Editing a minibinder against N-formylglutamate amidohydrolase

The target was N-formylglutamate amidohydrolase from Caldicellulosiruptor.

Target sequence: MNNDVIESFKEFEFQIKNKLIGEEGIIILNGKIPVILSAPHSVEQVRKGRIKPAETRTASIVRFLSENVNCYGVIKTRNFNDDANYDEKNYFKDVLIDVIKNNNIKVLIDLHIMSANRKHNIDIGTGRGKNILNRYDLLDILINNFRLYYIEDVKVDYIFTASFKNTVSSTISRCCKIPCFQIEINWKLLSENYNENKIIEILNSLSKSIIEFKELV

Starting binder sequence: MKPPTADEPAFELRLALSDWDDDDDKPDTDDVKETIKEAFEDFLAFLASRGGGGTAASEFRRDLEAALASAKDRDELIDAAWDLYSKIMKAA

Predicted structure:
Amino acid sequence: MNNDVIESFKEFEFQIKNKLIGEEGIIILNGKIPVILSAPHSVEQVRKGRIKPAETRTASIVRFLSENVNCYGVIKTRNFNDDANYDEKNYFKDVLIDVIKNNNIKVLIDLHIMSANRKHNIDIGTGRGKNILNRYDLLDILINNFRLYYIEDVKVDYIFTASFKNTVSSTISRCCKIPCFQIEINWKLLSENYNENKIIEILNSLSKSIIEFKELV
Amino acid sequence: MKPPTADEPAFELRLALSDWDDDDDKPDTDDVKETIKEAFEDFLAFLASRGGGGTAASEFRRDLEAALASAKDRDELIDAAWDLYSKIMKAA
């Protein structure tokens, strides 16, 4: 594992968790290629009266990819007693729509973390096809690049389909008319507490997919 | 700041419970029961390893089994799991 990468993640995650950055509630990372990554659950969320845990590692992944492959990124940095992946109207989604339209962005990757209880490693939510606007070529790139970097058990629309109308993926696909992929990454791949963590492999796989997306959109 | 080991088991339990709120598919009740049992196992084992916690952990494990046996559908299972989590956190 590259220790410098993990230490950089921990520093950024500490800053978000302790409200030391992103005072406006969102960090926007500008890029040069028409691919955007979102981290709507990088802080705690509120849904149905329950406080859901922060998926803060997604913020680190978005920042790393934006810095290293020049994609755009939008990271939620404050809990406004909201959930961008559930609420119909939501400030994070409004900002995301504006960034996409103003920069002529052509594809969204929406990053999430699923529990280590799950047996599979990756769940790619396409809205059962509706959110990706027939771009199955882009879906194949994601799948093939995960497997290329030894991330196996990649499922599509298995548990987390992003079919619900208010998910980030469904909302952006509808409002911006671009293909949107929700990616749920198993926590066991992202935590130093697991021998099977594959943090670098996740970064390399997504980097390669983003670069290939650039050539096709 | 690295959390103590206690923080990681609690985070993982909350994440697992939160996953079931997010599922689009509705797996059968037995699949949800097994996943909830697995999610609680690490947390209850941690409680048992904290001096004086073994009796409390055994009692919570029994409460979990009773809740899983009595719930009639997925929503009741998930609500019961969150209620038990809240009970454990109040007692700790």

Nothing was measured at the bench: all structures and effects on binding are a model's predictions.

Round 1. The starting binder served as the baseline for Arg14Glu. In helix 1, Arg14 formed a salt bridge with target Glu44, hydrogen-bonded to the backbone of target Ile51 and lay against target Pro53. When this edit was made, predicted binding stayed put. Glu14 kept only the Pro53 contact, but binder Pro3 settled against the same target patch, perhaps compensating. The baseline was unchanged.

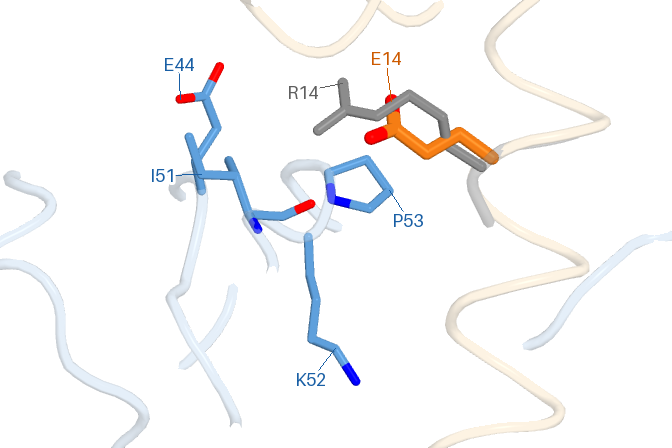
Arg14Glu, with the old side chain in gray, the new one in orange and target Glu44, Ile51, Lys52 and Pro53 in blue. The close-ups each come from a single predicted structure, whose polar contacts are dashed; the text counts only contacts that most of the models share.

Round 2. Ser18Asp/Asp22Glu altered helix 1. Ser18 hydrogen-bonded to target Lys52 and touched target Pro53, while Asp22 formed salt bridges with target Arg47 and Lys52 and rested on target Phe160. With these edits, the binder was predicted to grip the target worse, and both were dropped. The model could not place the variant reliably, so neither edit could be blamed. Extra negative charge near basic residues was apparently not enough.

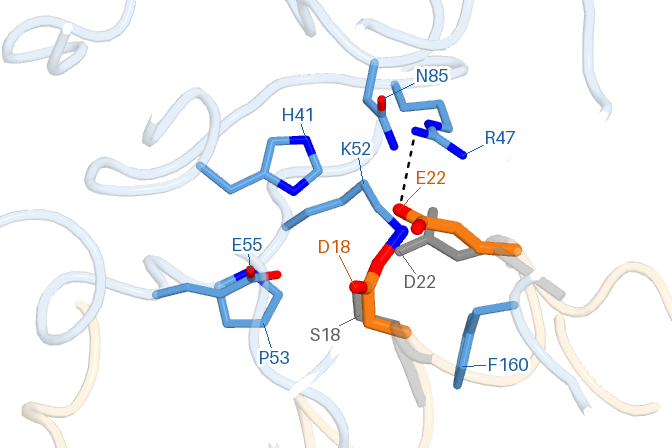
Ser18Asp/Asp22Glu among target residues including Arg47, Lys52, Pro53, Glu55 and Phe160.

Round 3. Asp24Gln changed a loop residue that hydrogen-bonded to the backbone of target Ser163. The variant was predicted to keep the affinity of the baseline and was not adopted. Gln24 bonded instead to the backbone of target Phe164 and lay against that residue, seemingly an even trade.

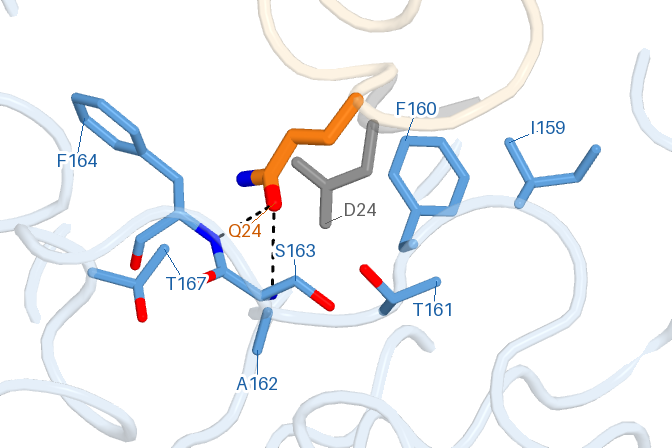
Asp24Gln beside target Ile159 through Phe164 and Thr167.

Round 4. Asp23Ala shortened the neighboring loop residue, which leaned on target Ile159. In the prediction, it came out ahead of the baseline. Ala23 only grazed target Ile159 and Phe160, and binder Asp19 gained a hydrogen bond to target Ser115. A carboxylate is costly to strip of water, so removing one from beside this hydrophobic patch probably helped. Ala23 was carried forward.

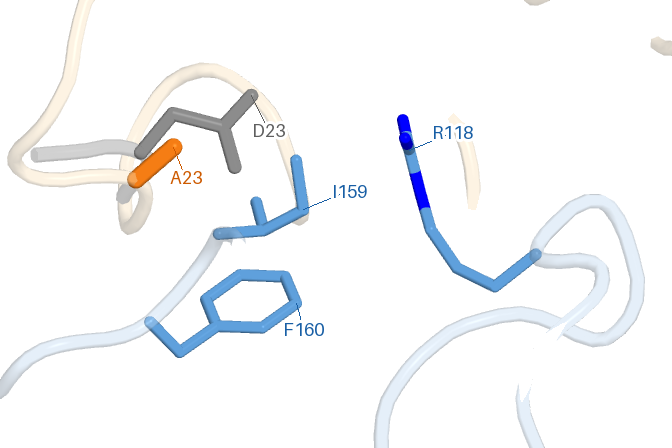
Asp23Ala with target Arg118, Ile159 and Phe160.

Round 5. Pro4Lys replaced a proline near the binder's amino terminus that touched target Phe14 and Lys17. With the edit in place, computed binding held steady, and the baseline stood. Lys4 found no lasting partner, which suggested that the proline's contacts had contributed little.

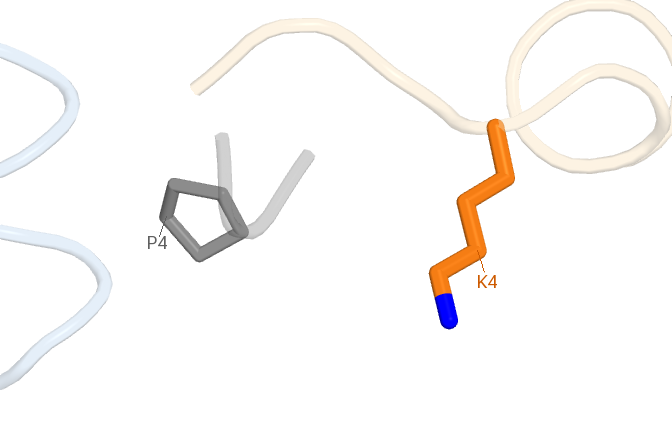
Pro4Lys, with the old binder laid onto the new pose and no target residue close enough to draw.

Round 6. Asp22Thr removed the carboxylate that paired with target Arg47 and Lys52; Asp22 also touched target Phe160 and sat near the target's acidic Glu55 and Asp83. With this edit, the modelled grip weakened, so Asp22 stayed. Thr22 merely brushed Arg47 and Phe160. Binder Asp21 picked up a salt bridge to Lys52, but the lost ion pairs apparently outweighed both that gain and any relief from repulsion.

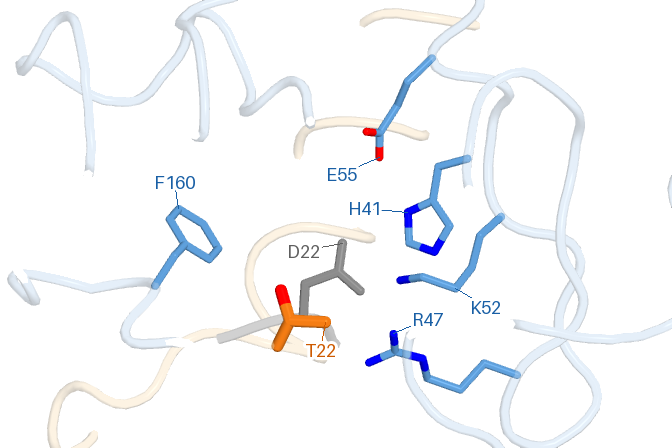
Asp22Thr with target His41, Arg47, Lys52, Glu55 and Phe160.

Round 7. Asp21Ser changed the adjacent helix 1 residue, which formed a salt bridge with target Arg50 and hydrogen-bonded through its own backbone to target Arg47. The variant was predicted to lose affinity and was set aside. Ser21 made no persistent contact, and hydrogen bonds from binder Ser18 to target Lys52 and from binder Asp19 to target Ser115 were lost. This basic stretch of the target appeared to favor an acid here too.

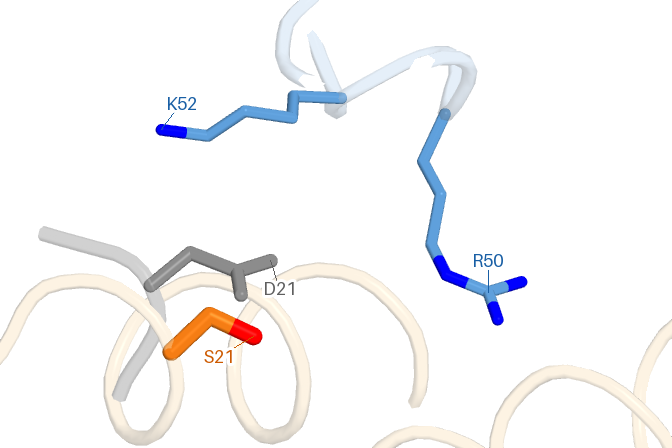
Asp21Ser with target Arg50 and Lys52.

Round 8. Phe11Tyr/Thr35Asn combined edits in helices 1 and 2. Phe11 packed against target Pro53 and Trp187, whereas Thr35 hardly reached target Asn117 and Arg118. When modelled, the pair came out far ahead of the baseline. Tyr11 preserved the ring packing and added hydrogen bonds to the backbones of target Ala54 and Thr56 and to the Thr56 side chain. Asn35 hydrogen-bonded to Arg118. Adding polar bonds while keeping the ring probably explained the gain, although this round could not divide the credit. Both edits joined Ala23 in the baseline.

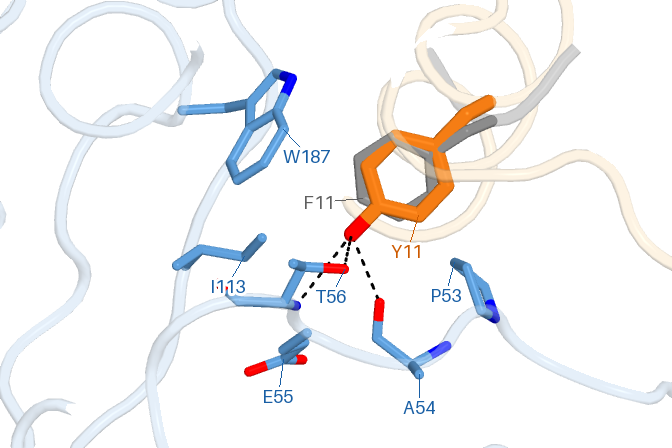
Phe11Tyr with target Pro53 through Thr56, Ile113 and Trp187.

Round 9. Glu12Asp/Asp25Gly shortened one acid and removed another. Glu12, in helix 1, hydrogen-bonded to target Trp187 and Tyr194, and loop residue Asp25 paired with target Arg128. When these edits were made, predicted binding went down, and neither was kept. Asp12 traded Tyr194 for bonds to target Ser115 and the backbone of target Ala116, while Gly25 made a main-chain bond with target Ile159. The lost salt bridge, a looser loop or the shorter reach at position 12 could each have contributed.

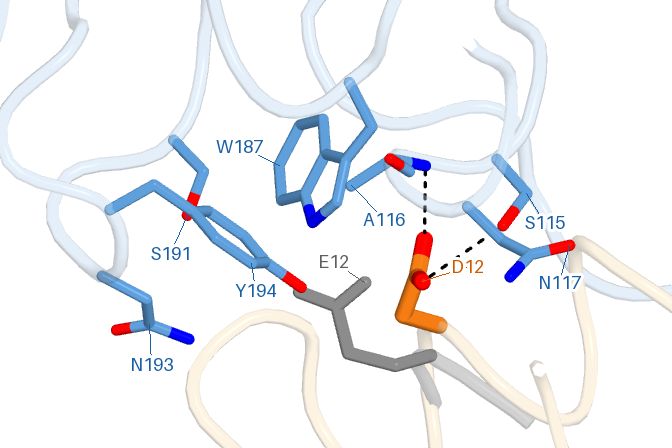
Glu12Asp among target residues including Ser115, Ala116, Trp187 and Tyr194.

Round 10. Asp19Ala/Trp82Phe altered helices 1 and 4. Asp19 hydrogen-bonded to target Ser115, formed a salt bridge with target Arg118 and touched target Met114 and Phe160; Trp82 lay against target Arg50. With these edits, the binder was predicted to grip far worse, and the baseline remained. Ala19 retained only Phe160, Phe82 still met Arg50, and binder Arg14 lost its salt bridge to target Glu44. Losing the polar network of Asp19 was a plausible cause, but the smaller ring at position 82 could not be excluded.

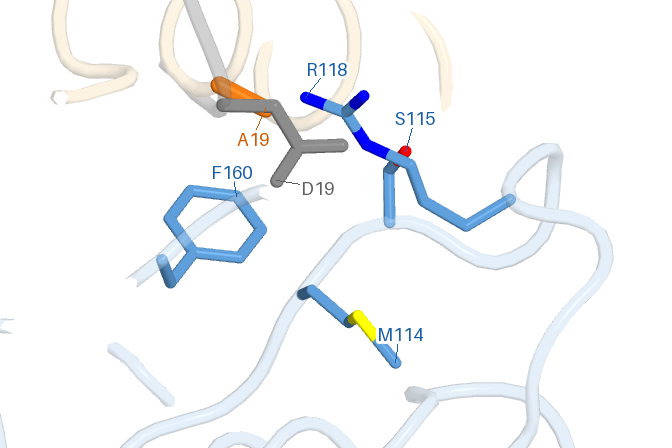
Asp19Ala with target Met114, Ser115, Arg118 and Phe160.

Round 11. Tyr11Phe removed the hydroxyl that bonded to target Ala54 and Thr56, leaving binder Asn35 in place. The variant lost affinity in the prediction, so Tyr11 was retained. Phe11 still packed against target Pro53 and Trp187 but made no hydrogen bonds. This reversal isolated the hydroxyl and indicated that it supplied at least part of the gain in round 8.

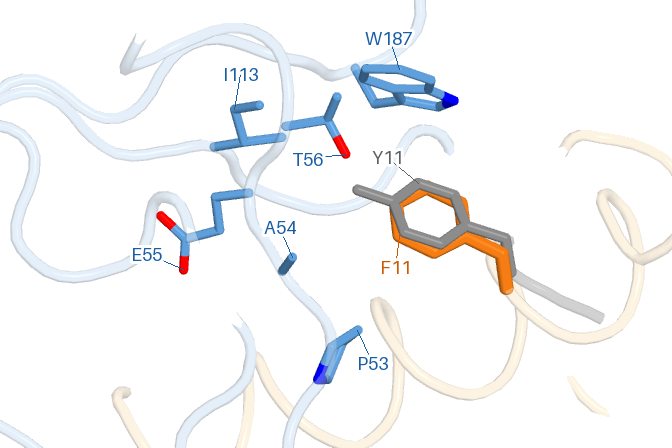
Tyr11Phe with target Pro53 through Thr56, Ile113 and Trp187.

Round 12. Asp79Asn neutralized a helix 4 residue that formed a salt bridge with target Arg50. The computed result was level with the baseline, which stayed as it was. Asn79 hydrogen-bonded to the same arginine, so a neutral polar partner seemed sufficient here.

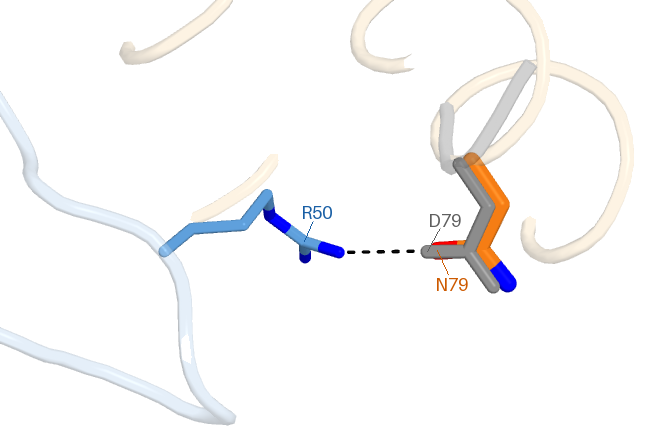
Asp79Asn with target Arg50.

Round 13. Glu12Asp/Asp19Gly changed the glutamate that bonded to target Trp187 and Tyr194 and the aspartate that engaged target Ser115 and Arg118. When both edits were made, predicted binding stayed about the same, and they were not adopted. Gly19 scarcely met the target, but Asp12 bonded to Ser115 and the backbone of target Ala116, while the backbone of binder Ala16 bonded to Arg118. These substitutes may have covered for Asp19, which was dispensable in this combination despite the result of round 10.

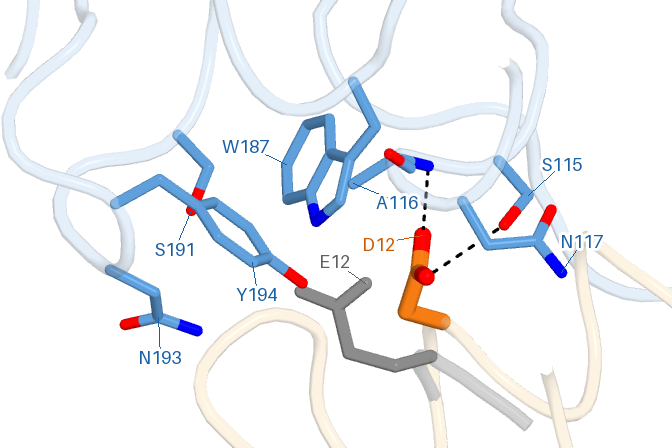
Glu12Asp beside target residues including Ser115, Ala116, Asn117, Trp187 and Tyr194.

Round 14. Tyr11Val put a small branched side chain in place of the tyrosine that lay on target Pro53 and Trp187 and bonded to target Ala54 and Thr56. With valine, the modelled grip was far worse, and the edit was discarded. Val11 had no stable contact with the target, and binder Ala6 lost its packing against Thr56 and Trp187. The order of tyrosine, then phenylalanine, then valine suggested that both ring and hydroxyl mattered.

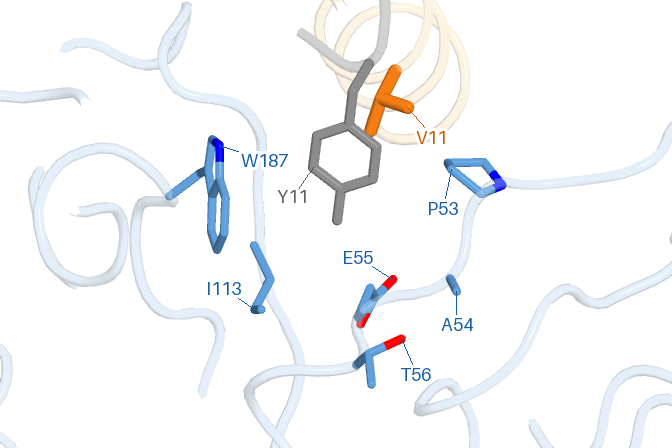
Tyr11Val with target Pro53 through Thr56, Ile113 and Trp187.

Round 15. Ala23His enlarged the loop residue that lightly touched target Ile159 and Phe160. The variant was predicted to lose affinity, and Ala23 stayed. His23 pressed against Ile159, while binder Asp24 lost its main-chain bond to that residue and its salt bridge to target Arg128. Since aspartate and histidine both trailed alanine, larger polar side chains probably fitted this spot poorly.

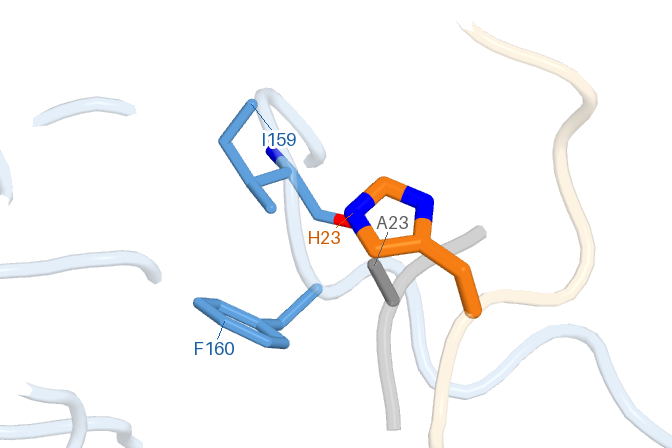
Ala23His with target Ile159 and Phe160.

Round 16. Asp31Lys reversed the charge of a helix 2 residue with no regular target contact. In the model it finished level with the baseline and was not carried forward. Some contacts shifted elsewhere, but Lys31 also stayed clear of the target, which likely explained the tolerance.

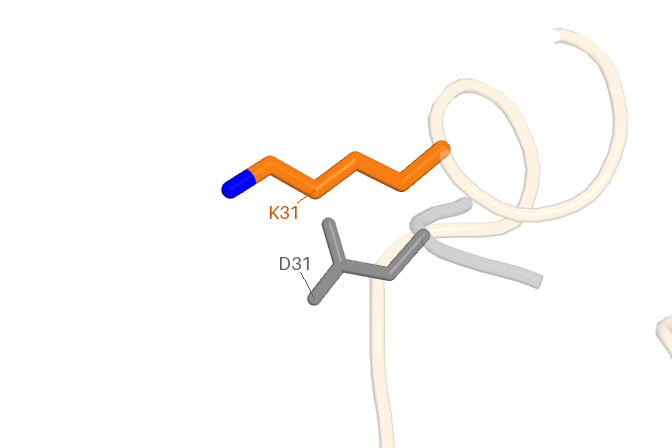
Asp31Lys, with no target residue close enough to draw.

Round 17. Asn35Leu replaced the helix 2 amide that hydrogen-bonded to target Arg118. Once the edit was made, predicted binding was essentially unchanged, and Asn35 remained. Leu35 only skimmed target Asn117 and Arg118. The asparagine's bond therefore seemed to add little, consistent with Tyr11 being the main contributor in round 8.

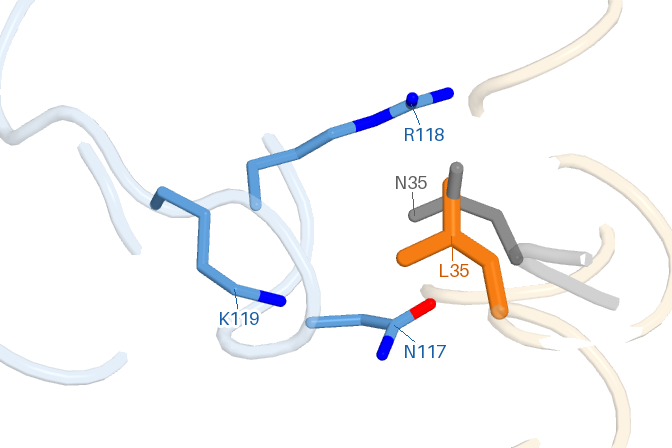
Asn35Leu with target Asn117, Arg118 and Lys119.

Round 18. Pro4Lys/Asp63Glu changed residues in the amino-terminal loop and helix 3, neither of which consistently touched the target in this baseline. With the pair, the binder was predicted to grip worse, and neither edit was kept. Lys4 grazed target Asn193, Glu63 stayed out of contact, and binder Pro3 and Ala6 lost their packing while binder Glu8 gained contacts. These shifts did not clearly explain the decline. Pro4Lys alone had been neutral, but on an earlier baseline, so Asp63Glu could not be singled out.

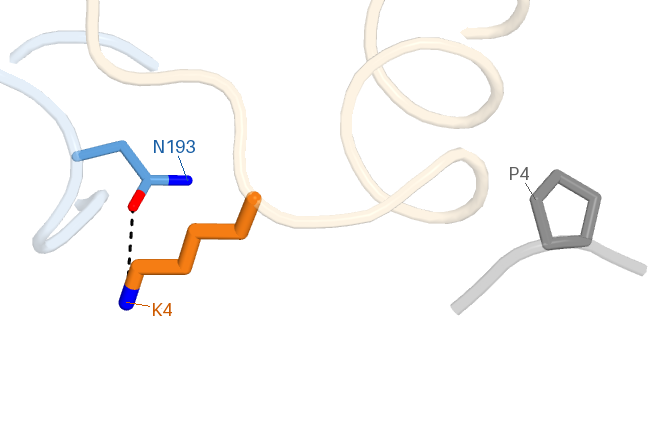
Pro4Lys near target Asn193, with the old binder laid onto the new pose.

The best design was the one from round 8, carrying Phe11Tyr/Asp23Ala/Thr35Asn. It was predicted to bind far better than the starting binder, and its interface was modelled with confidence.

Final binder sequence: MKPPTADEPAYELRLALSDWDDADDKPDTDDVKENIKEAFEDFLAFLASRGGGGTAASEFRRDLEAALASAKDRDELIDAAWDLYSKIMKAA

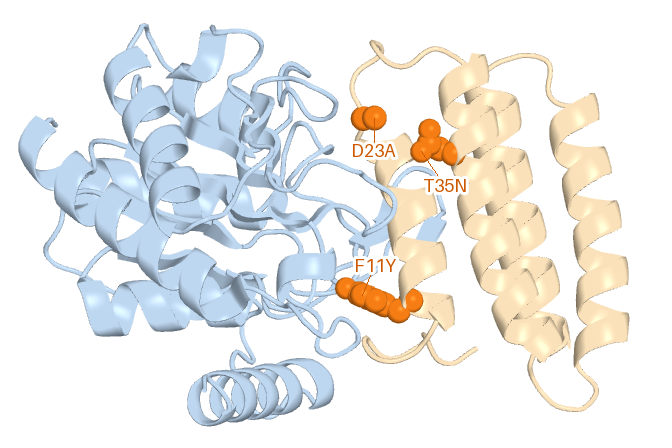
The whole final complex, with the target in pale blue, the binder in pale orange and the side chains that differ from the start as orange spheres.

The predictions favored an interface carried by binder helix 1 and the loop after it. Position 11 did best with tyrosine, whose ring covered target Pro53 and Trp187 while its hydroxyl reached target Ala54 and Thr56. Aspartates at binder positions 21 and 22 suited the target's basic Arg47, Arg50 and Lys52, and a small nonpolar alanine at position 23 suited target Ile159 and Phe160. Target Ser115 and Arg118 appeared to want polar partners, whether from binder Asp19 or from substitutes nearby. Binder positions 14, 24, 31, 35 and 79 each tolerated the replacement tried. The predictions argued against removing the ring or hydroxyl at position 11, neutralizing position 21 or 22, or placing a larger polar residue at position 23.